# Side-chain changes in a minibinder against ATP synthase subunit delta

The starting design was a 93-residue minibinder that laid its second and third helices against a helical surface of ATP synthase subunit delta from *Candidatus* Ornithobacterium hominis. All structures and binding outcomes were computed, not measured in the laboratory.

Target sequence: MTHYRAAKRYAKAFMLFLSNKEQREEIINEIKNLNFILSSNRKLRVFLKNPVIDEQQKLGILMELFKPYSTETKKLVQLIIRNGRSEILPKVVEEVITYNRREKGIKKAIITSAQPLSNEQNDAIKQKLLNLVKANDIEVESKIDPSLLGGFKVRIEDLLFDASVQSKLDNLKKEFNLKK

Starting design: QRRRRRRAEERKKIRKYARKPFRKFRRKRRKRKRKGKKGKGRDDDDDDYETDEEMKALVAEMIATVMQKFGGDEDLIEEVILEVLFEFLADED

Computed backbone of the complex, before any changes:
Amino acid sequence: MTHYRAAKRYAKAFMLFLSNKEQREEIINEIKNLNFILSSNRKLRVFLKNPVIDEQQKLGILMELFKPYSTETKKLVQLIIRNGRSEILPKVVEEVITYNRREKGIKKAIITSAQPLSNEQNDAIKQKLLNLVKANDIEVESKIDPSLLGGFKVRIEDLLFDASVQSKLDNLKKEFNLKK
Amino acid sequence: QRRRRRRAEERKKIRKYARKPFRKFRRKRRKRKRKGKKGKGRDDDDDDYETDEEMKALVAEMIATVMQKFGGDEDLIEEVILEVLFEFLADED
């Protein structure tokens, strides 16, 4: 798990460095954009992992590619490349976003439903989650899964609340089998 | 090139100066750790939170002091600060 620990350290160092910056939120939004680019561009990820390309060449290409980014973001990339860890750059960017969310006390919840939920239903679920977990806010992501037949599921951290019609039917099947 | 050599020498000066507060902070942490091992353990969550706030304050003070001392080349100073932060965090584990 050395890549995971190293990525966390780079992210923590960067977030400490940003702690007194006026442009902190703008830089974090930049990191989110960089995360999107890295996750959606396979050629870039392959380039980062390529051991034949030396670190100076990687640095030159990346600095030109990221030329419009803030000096702070470019300094993070430079540090990682100069330390010979270009292959973990995507993971570092992910860890910066995770660190920022945790620092703000924001937890992510995924609501999966058979049909789109109303704003009132989404708000009610969010309020219930705020009463169940310690969080300053909950960021809700909605997904549609018609196989649920009805109802919804909520995943937050390691918790799963399954109130789907599919789950209720599966429970009834178990009850008939348990009449043995 | 002479400019590259002068920049490398300035980088070394900044790095040496920036490391001083972290060496002092590390020494204080080792003393608390030894005392904690002798007595009842502290709540790890409370220690982690207090350490993070102490660390943020240390970094803010270090940045301000280094900027005041070395002036002029903010980009070089910030490169070194980030490098020192990463080195410090790597040594903690």

On binder helix 3, Leu82, Leu85, Phe86 and Leu89 covered a patch around target Tyr10, Ala13, Phe17 and Leu79. On helix 2, Met55 and Val59 rested against target Leu16. Salt bridges ringed this core, mostly joining binder carboxylates to target Arg9, Lys12, Lys21 and Lys75. Each round altered the best design so far, called the working design.

## Round 1: V59L/A60L

The V59L/A60L variant was dropped, as it was predicted to bind far worse. Binder Val59 had rested on target Leu16, and Ala60 had grazed target Asn20. Two leucines may have crowded helix 2 against the target, but the variant could not be placed reliably enough to tell.

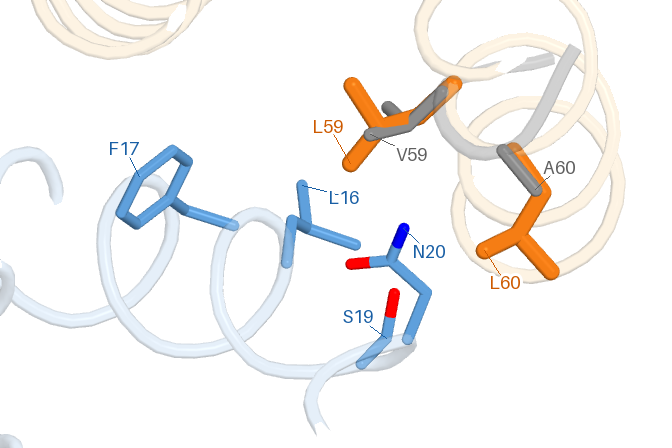
V59L/A60L near target Leu16 and Asn20, with old side chains gray, new ones orange and target residues blue. Only one of the repeated predictions is pictured each time, with dashes for its possible hydrogen bonds; the description keeps to bonds found in a majority of the models.

## Round 2: I63F/E78D

I63F/E78D was expected to leave the binder better able to bind, and it became the working design. On helix 2, Ile63 had scarcely reached target Phe17, whereas Phe63 lay against both Phe17 and Asn20. On helix 3, the shorter Asp78 kept the salt bridge to target Lys21 but lost that to Lys75. The aromatic ring plausibly extended the nonpolar core, although I63F was not tested alone.

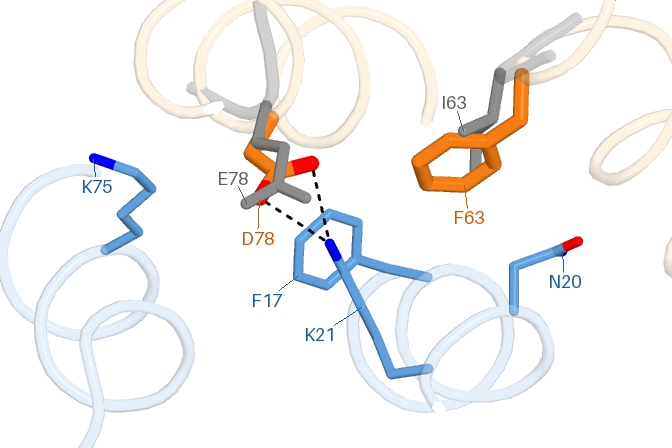
I63F/E78D with target Phe17, Asn20, Lys21 and Lys75.

## Round 3: D78L/L89I

Had D78L/L89I gone ahead, predicted binding would have fallen far below that of the working design. Binder Leu78 still touched target Phe17 but could not pair with Lys21 and no longer met Lys75. Further along helix 3, Ile89 added target Leu16 to its neighbours. The lost charge pair, or a β-branched residue less suited to a helix, could have been responsible.

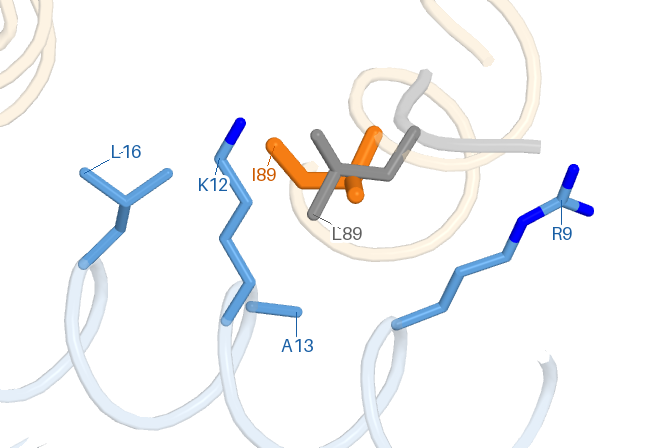
L89I among target Arg9, Lys12, Ala13 and Leu16.

## Round 4: K56L/V59N/L89W

The K56L/V59N/L89W variant was discarded, with far weaker predicted binding. No dependable complex emerged. The changes removed the charge that paired with target Glu103, put a polar amide where valine had met target Leu16, and introduced a bulky indole where leucine had met target Ala13. Any of these might have disrupted the fit.

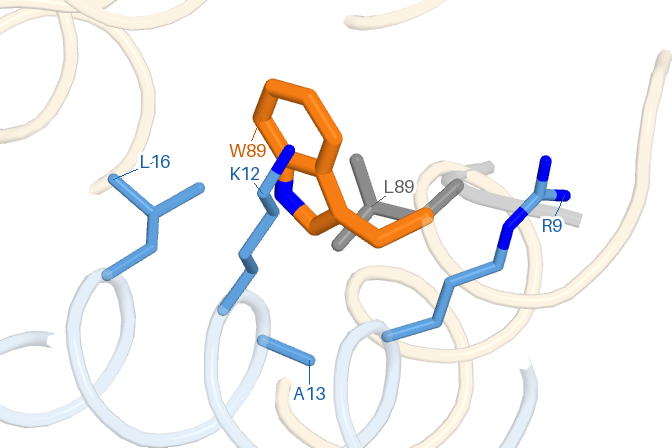
L89W beside target Arg9, Lys12, Ala13 and Leu16.

## Round 5: F63L/L89D/D93V

F63L/L89D/D93V was predicted to leave the binder less able to bind and was set aside. Binder Leu63 lost target Phe17, Asp89 only brushed target Arg9, and the terminal Val93 gave up salt bridges to target Arg5 and Arg9. New contacts with target Tyr99 and Arg102 apparently did not compensate for losing both packing and charge pairing.

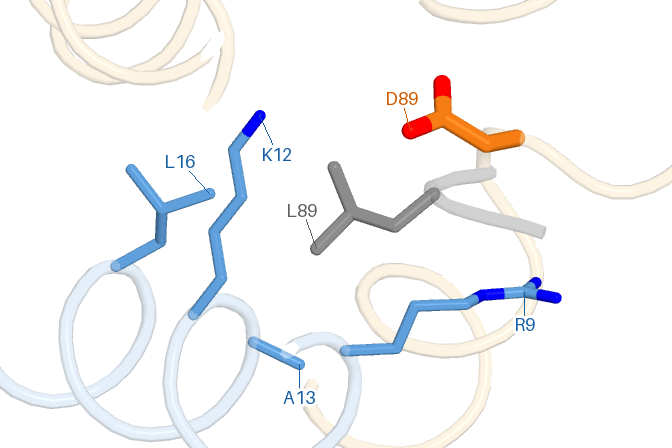
L89D with target Arg9, Lys12 and Ala13.

## Round 6: F63Q/L82W/E83M

Against F63Q/L82W/E83M, the working design remained by far the better predicted binder. Binder Gln63 hydrogen-bonded to target Asn20 but left Phe17. Binder Trp82 additionally reached target Leu76, and Met83 settled on target Leu79. However, binder Asp78 and Glu79 stopped packing against target Lys75, suggesting that the large indole may have displaced its neighbours.

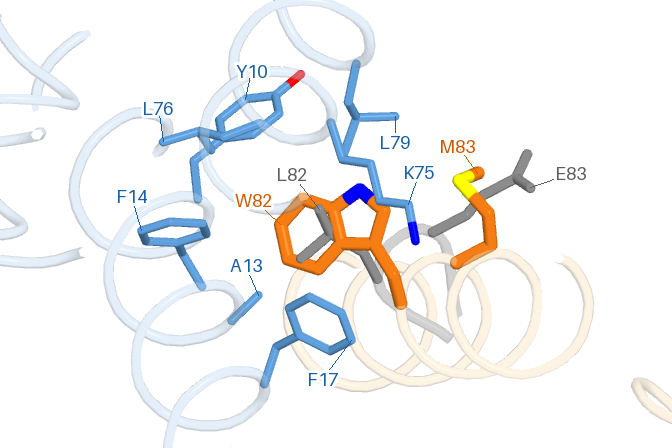
L82W/E83M with target Phe17, Lys75, Leu76 and Leu79.

## Round 7: D78E/F86E/A90E

The D78E/F86E/A90E variant brought no clear gain or loss in predicted binding and was not retained. Binder Glu78 regained the salt bridge to target Lys75. Glu86 paired with target Arg9 and stayed against Tyr10, while binder Glu90 simply leaned on that arginine, as alanine had. The new bridges may have been offset by lost packing, since position 86 left target Leu79 and binder Phe63 left target Asn20.

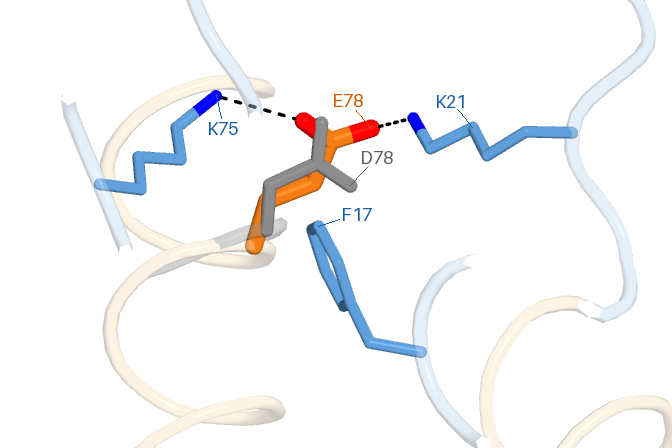
D78E near target Phe17, Lys21 and Lys75.

## Round 8: D75N/L85R

D75N/L85R was expected to leave the binder far less able to bind and was rejected. Binder Asp75 had paired with target Lys75, and Leu85 had covered target Leu16 and Phe17. The variant's placement was uncertain, but neutralizing the acid and forcing a charge onto a nonpolar patch were both plausible costs.

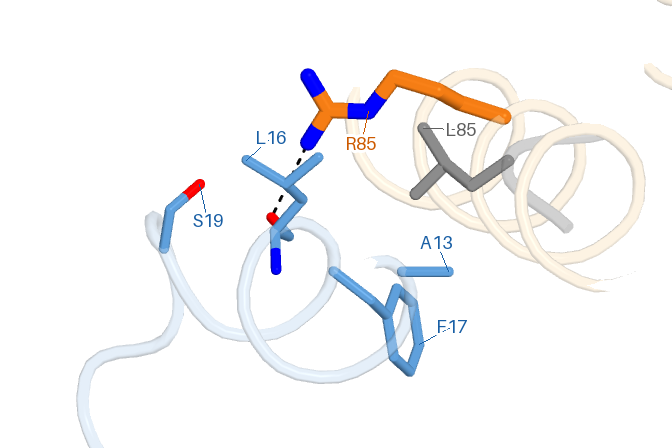
L85R beside target Ala13, Leu16 and Phe17.

## Round 9: D78E/A90E

Had D78E/A90E been adopted, it would only have roughly matched the working design in predicted binding. Binder Glu78 again bridged to target Lys75, while Glu90 hardly reached target Arg9. This variant differed from that of round 7 only at binder position 86, so phenylalanine and glutamate appeared about equivalent there in this background.

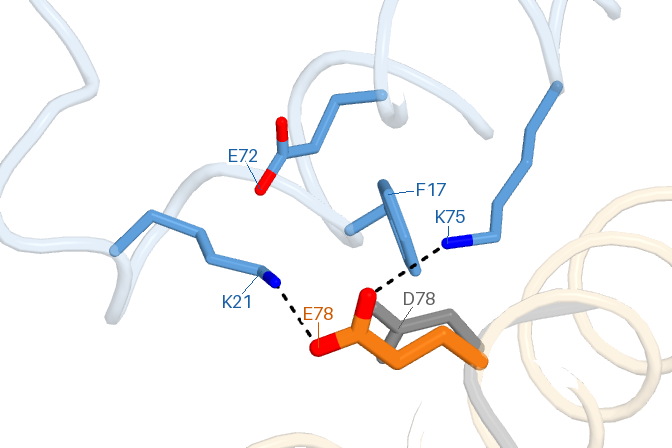
D78E with target Phe17, Lys21, Glu72 and Lys75.

## Round 10: V59M/E83D/D93E

The V59M/E83D/D93E variant was dropped for far poorer computed binding. Binder Met59 still met target Leu16, and position 83 remained at the fringe of target Leu79. The clearest loss was at the binder's terminus, where Glu93 failed to keep the bridges to target Arg5 and Arg9 despite its unchanged charge. The contacts did not fully explain so large a decline.

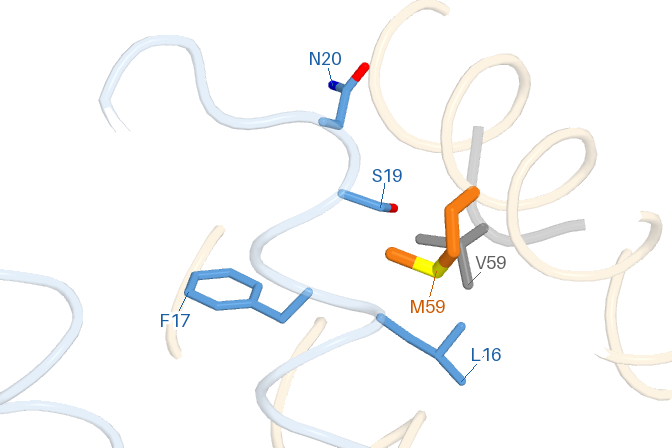
V59M near target Leu16, Phe17 and Asn20.

## Round 11: D52A/F86M/D93L

D52A/F86M/D93L was predicted to make the binder less able to bind and was not kept. Binder Ala52 lost marginal contacts with target Lys12 and Tyr99, whereas Met86 preserved packing on target Tyr10 and Leu79 and added Arg9. Binder Leu93 touched target Arg9 but could form no salt bridge, a likely contributor to the loss.

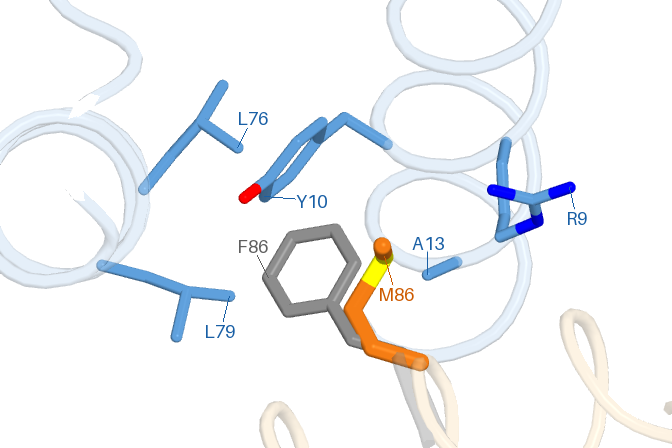
F86M with target Arg9, Tyr10 and Leu79.

## Round 12: I81M/L85V

Had I81M/L85V gone ahead, it would have replaced the working design with a weaker predicted binder. On helix 3, Met81 lost a faint contact with target Phe17, and Val85 met target Ala13 and Leu16 but no longer Phe17. Valine was probably too short to reach that ring.

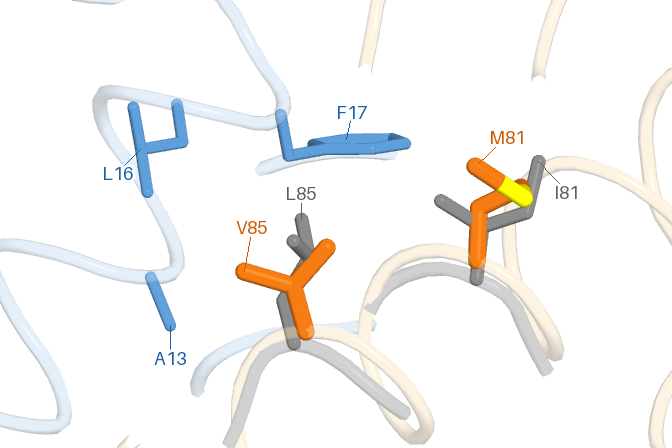
I81M/L85V beside target Ala13, Leu16 and Phe17.

## Round 13: F22L/R26K/L89A

The F22L/R26K/L89A variant was discarded, being predicted to bind worse. Positions 22 and 26, on binder helix 1, made no lasting target contact before or after. Binder Ala89 kept target Arg9 but lost Lys12 and Ala13, making its shortened side chain the likeliest cause, though it was not isolated.

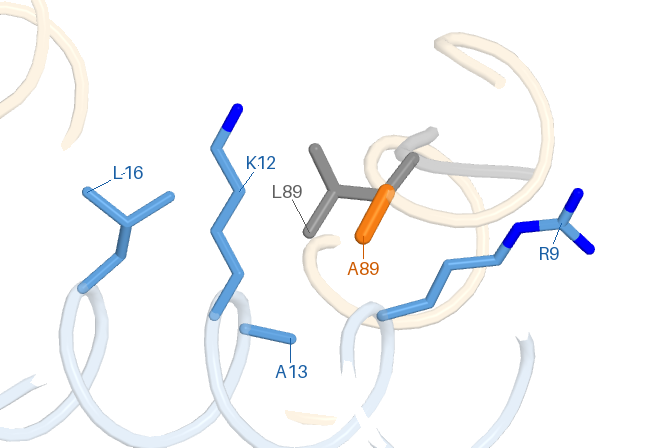
L89A among target Arg9, Lys12, Ala13 and Leu16.

## Round 14: T51I/E74K/F86E

T51I/E74K/F86E was expected to leave the binder better able to bind and became the new working design. In the loop before helix 2, Thr51 had made no stable contact, but Ile51 nestled against target Lys12, Met15, Leu16 and Tyr99. Nearby, binder Asp48 paired with target Lys8, and Tyr49 hydrogen-bonded to target Glu95.

Binder Glu86 bridged to target Arg9 while still touching Tyr10 and Leu79, whereas binder Lys74 sat near the like charge of target Lys21. Because F86E had earlier appeared neutral, hydrophobic anchoring of the loop was the most plausible source of the gain, although T51I was never tested alone.

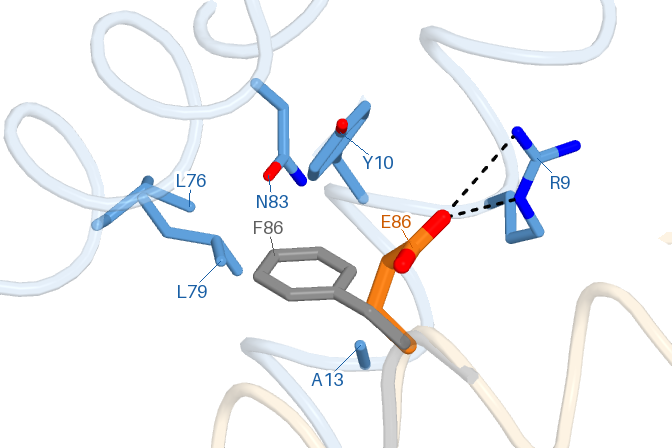
F86E with target Arg9, Tyr10 and Leu79.

## Round 15: L82M/E86F

Against L82M/E86F, the working design stayed much the better predicted binder. Binder Met82 lost target Ala13, and Phe86 traded the bridge to target Arg9 for wider nonpolar contact. Bridges to target Lys8 and Arg82 also disappeared. Since phenylalanine had served at position 86 before, the flexible methionine may have fitted poorly, but the two changes were not separated.

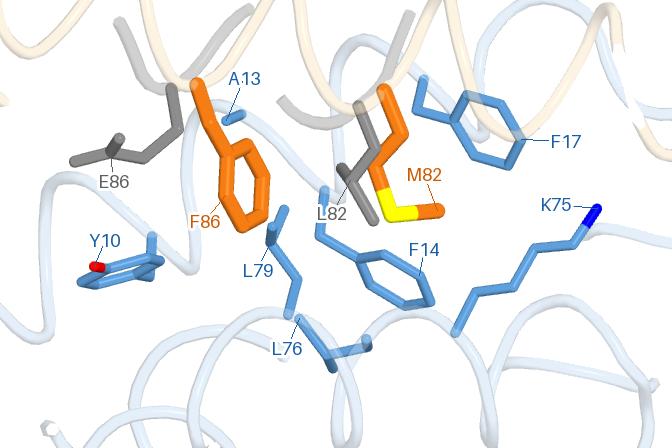
L82M/E86F with target Tyr10, Ala13, Phe17 and Leu79.

## The final design: T51I/I63F/E74K/E78D/F86E

The best design combined the changes from rounds 2 and 14 and was predicted to bind far better than the starting design, with a confidently modelled interface.

Final design: QRRRRRRAEERKKIRKYARKPFRKFRRKRRKRKRKGKKGKGRDDDDDDYEIDEEMKALVAEMFATVMQKFGGDKDLIDEVILEVLEEFLADED

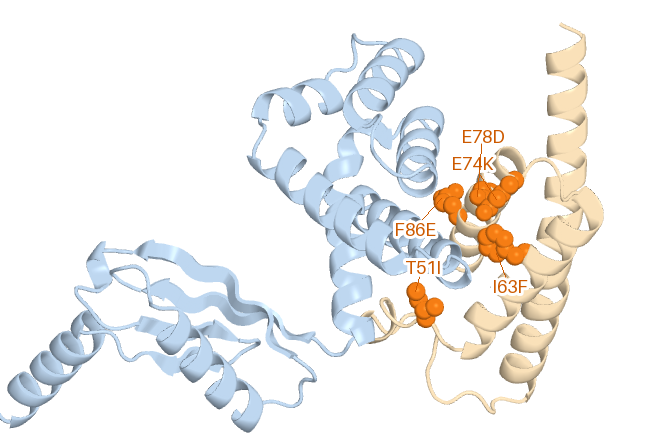
The final complex, with the target pale blue, the binder pale orange and the side chains of T51I/I63F/E74K/E78D/F86E as orange spheres.

The predictions favored a closely fitted nonpolar core over target Ala13, Leu16, Phe17 and Leu79. On the binder, this meant leucines at 82, 85 and 89, valine at 59 and an aromatic ring at 63, with Ile51 extending the interface to target Met15 and Tyr99. Around the core they favored acids facing the target's lysines and arginines, notably binder Asp48, Asp75 and Asp93. Binder position 78 accepted either acid, and 86 accepted glutamate as well as phenylalanine.

They disfavored variants that put charges on the core leucine positions, resized those leucines or Val59, or replaced Asp93, even conservatively. These preferences were inferred from combined changes, and they suggested that extra contacts were seldom worth the loss of existing packing or salt bridges.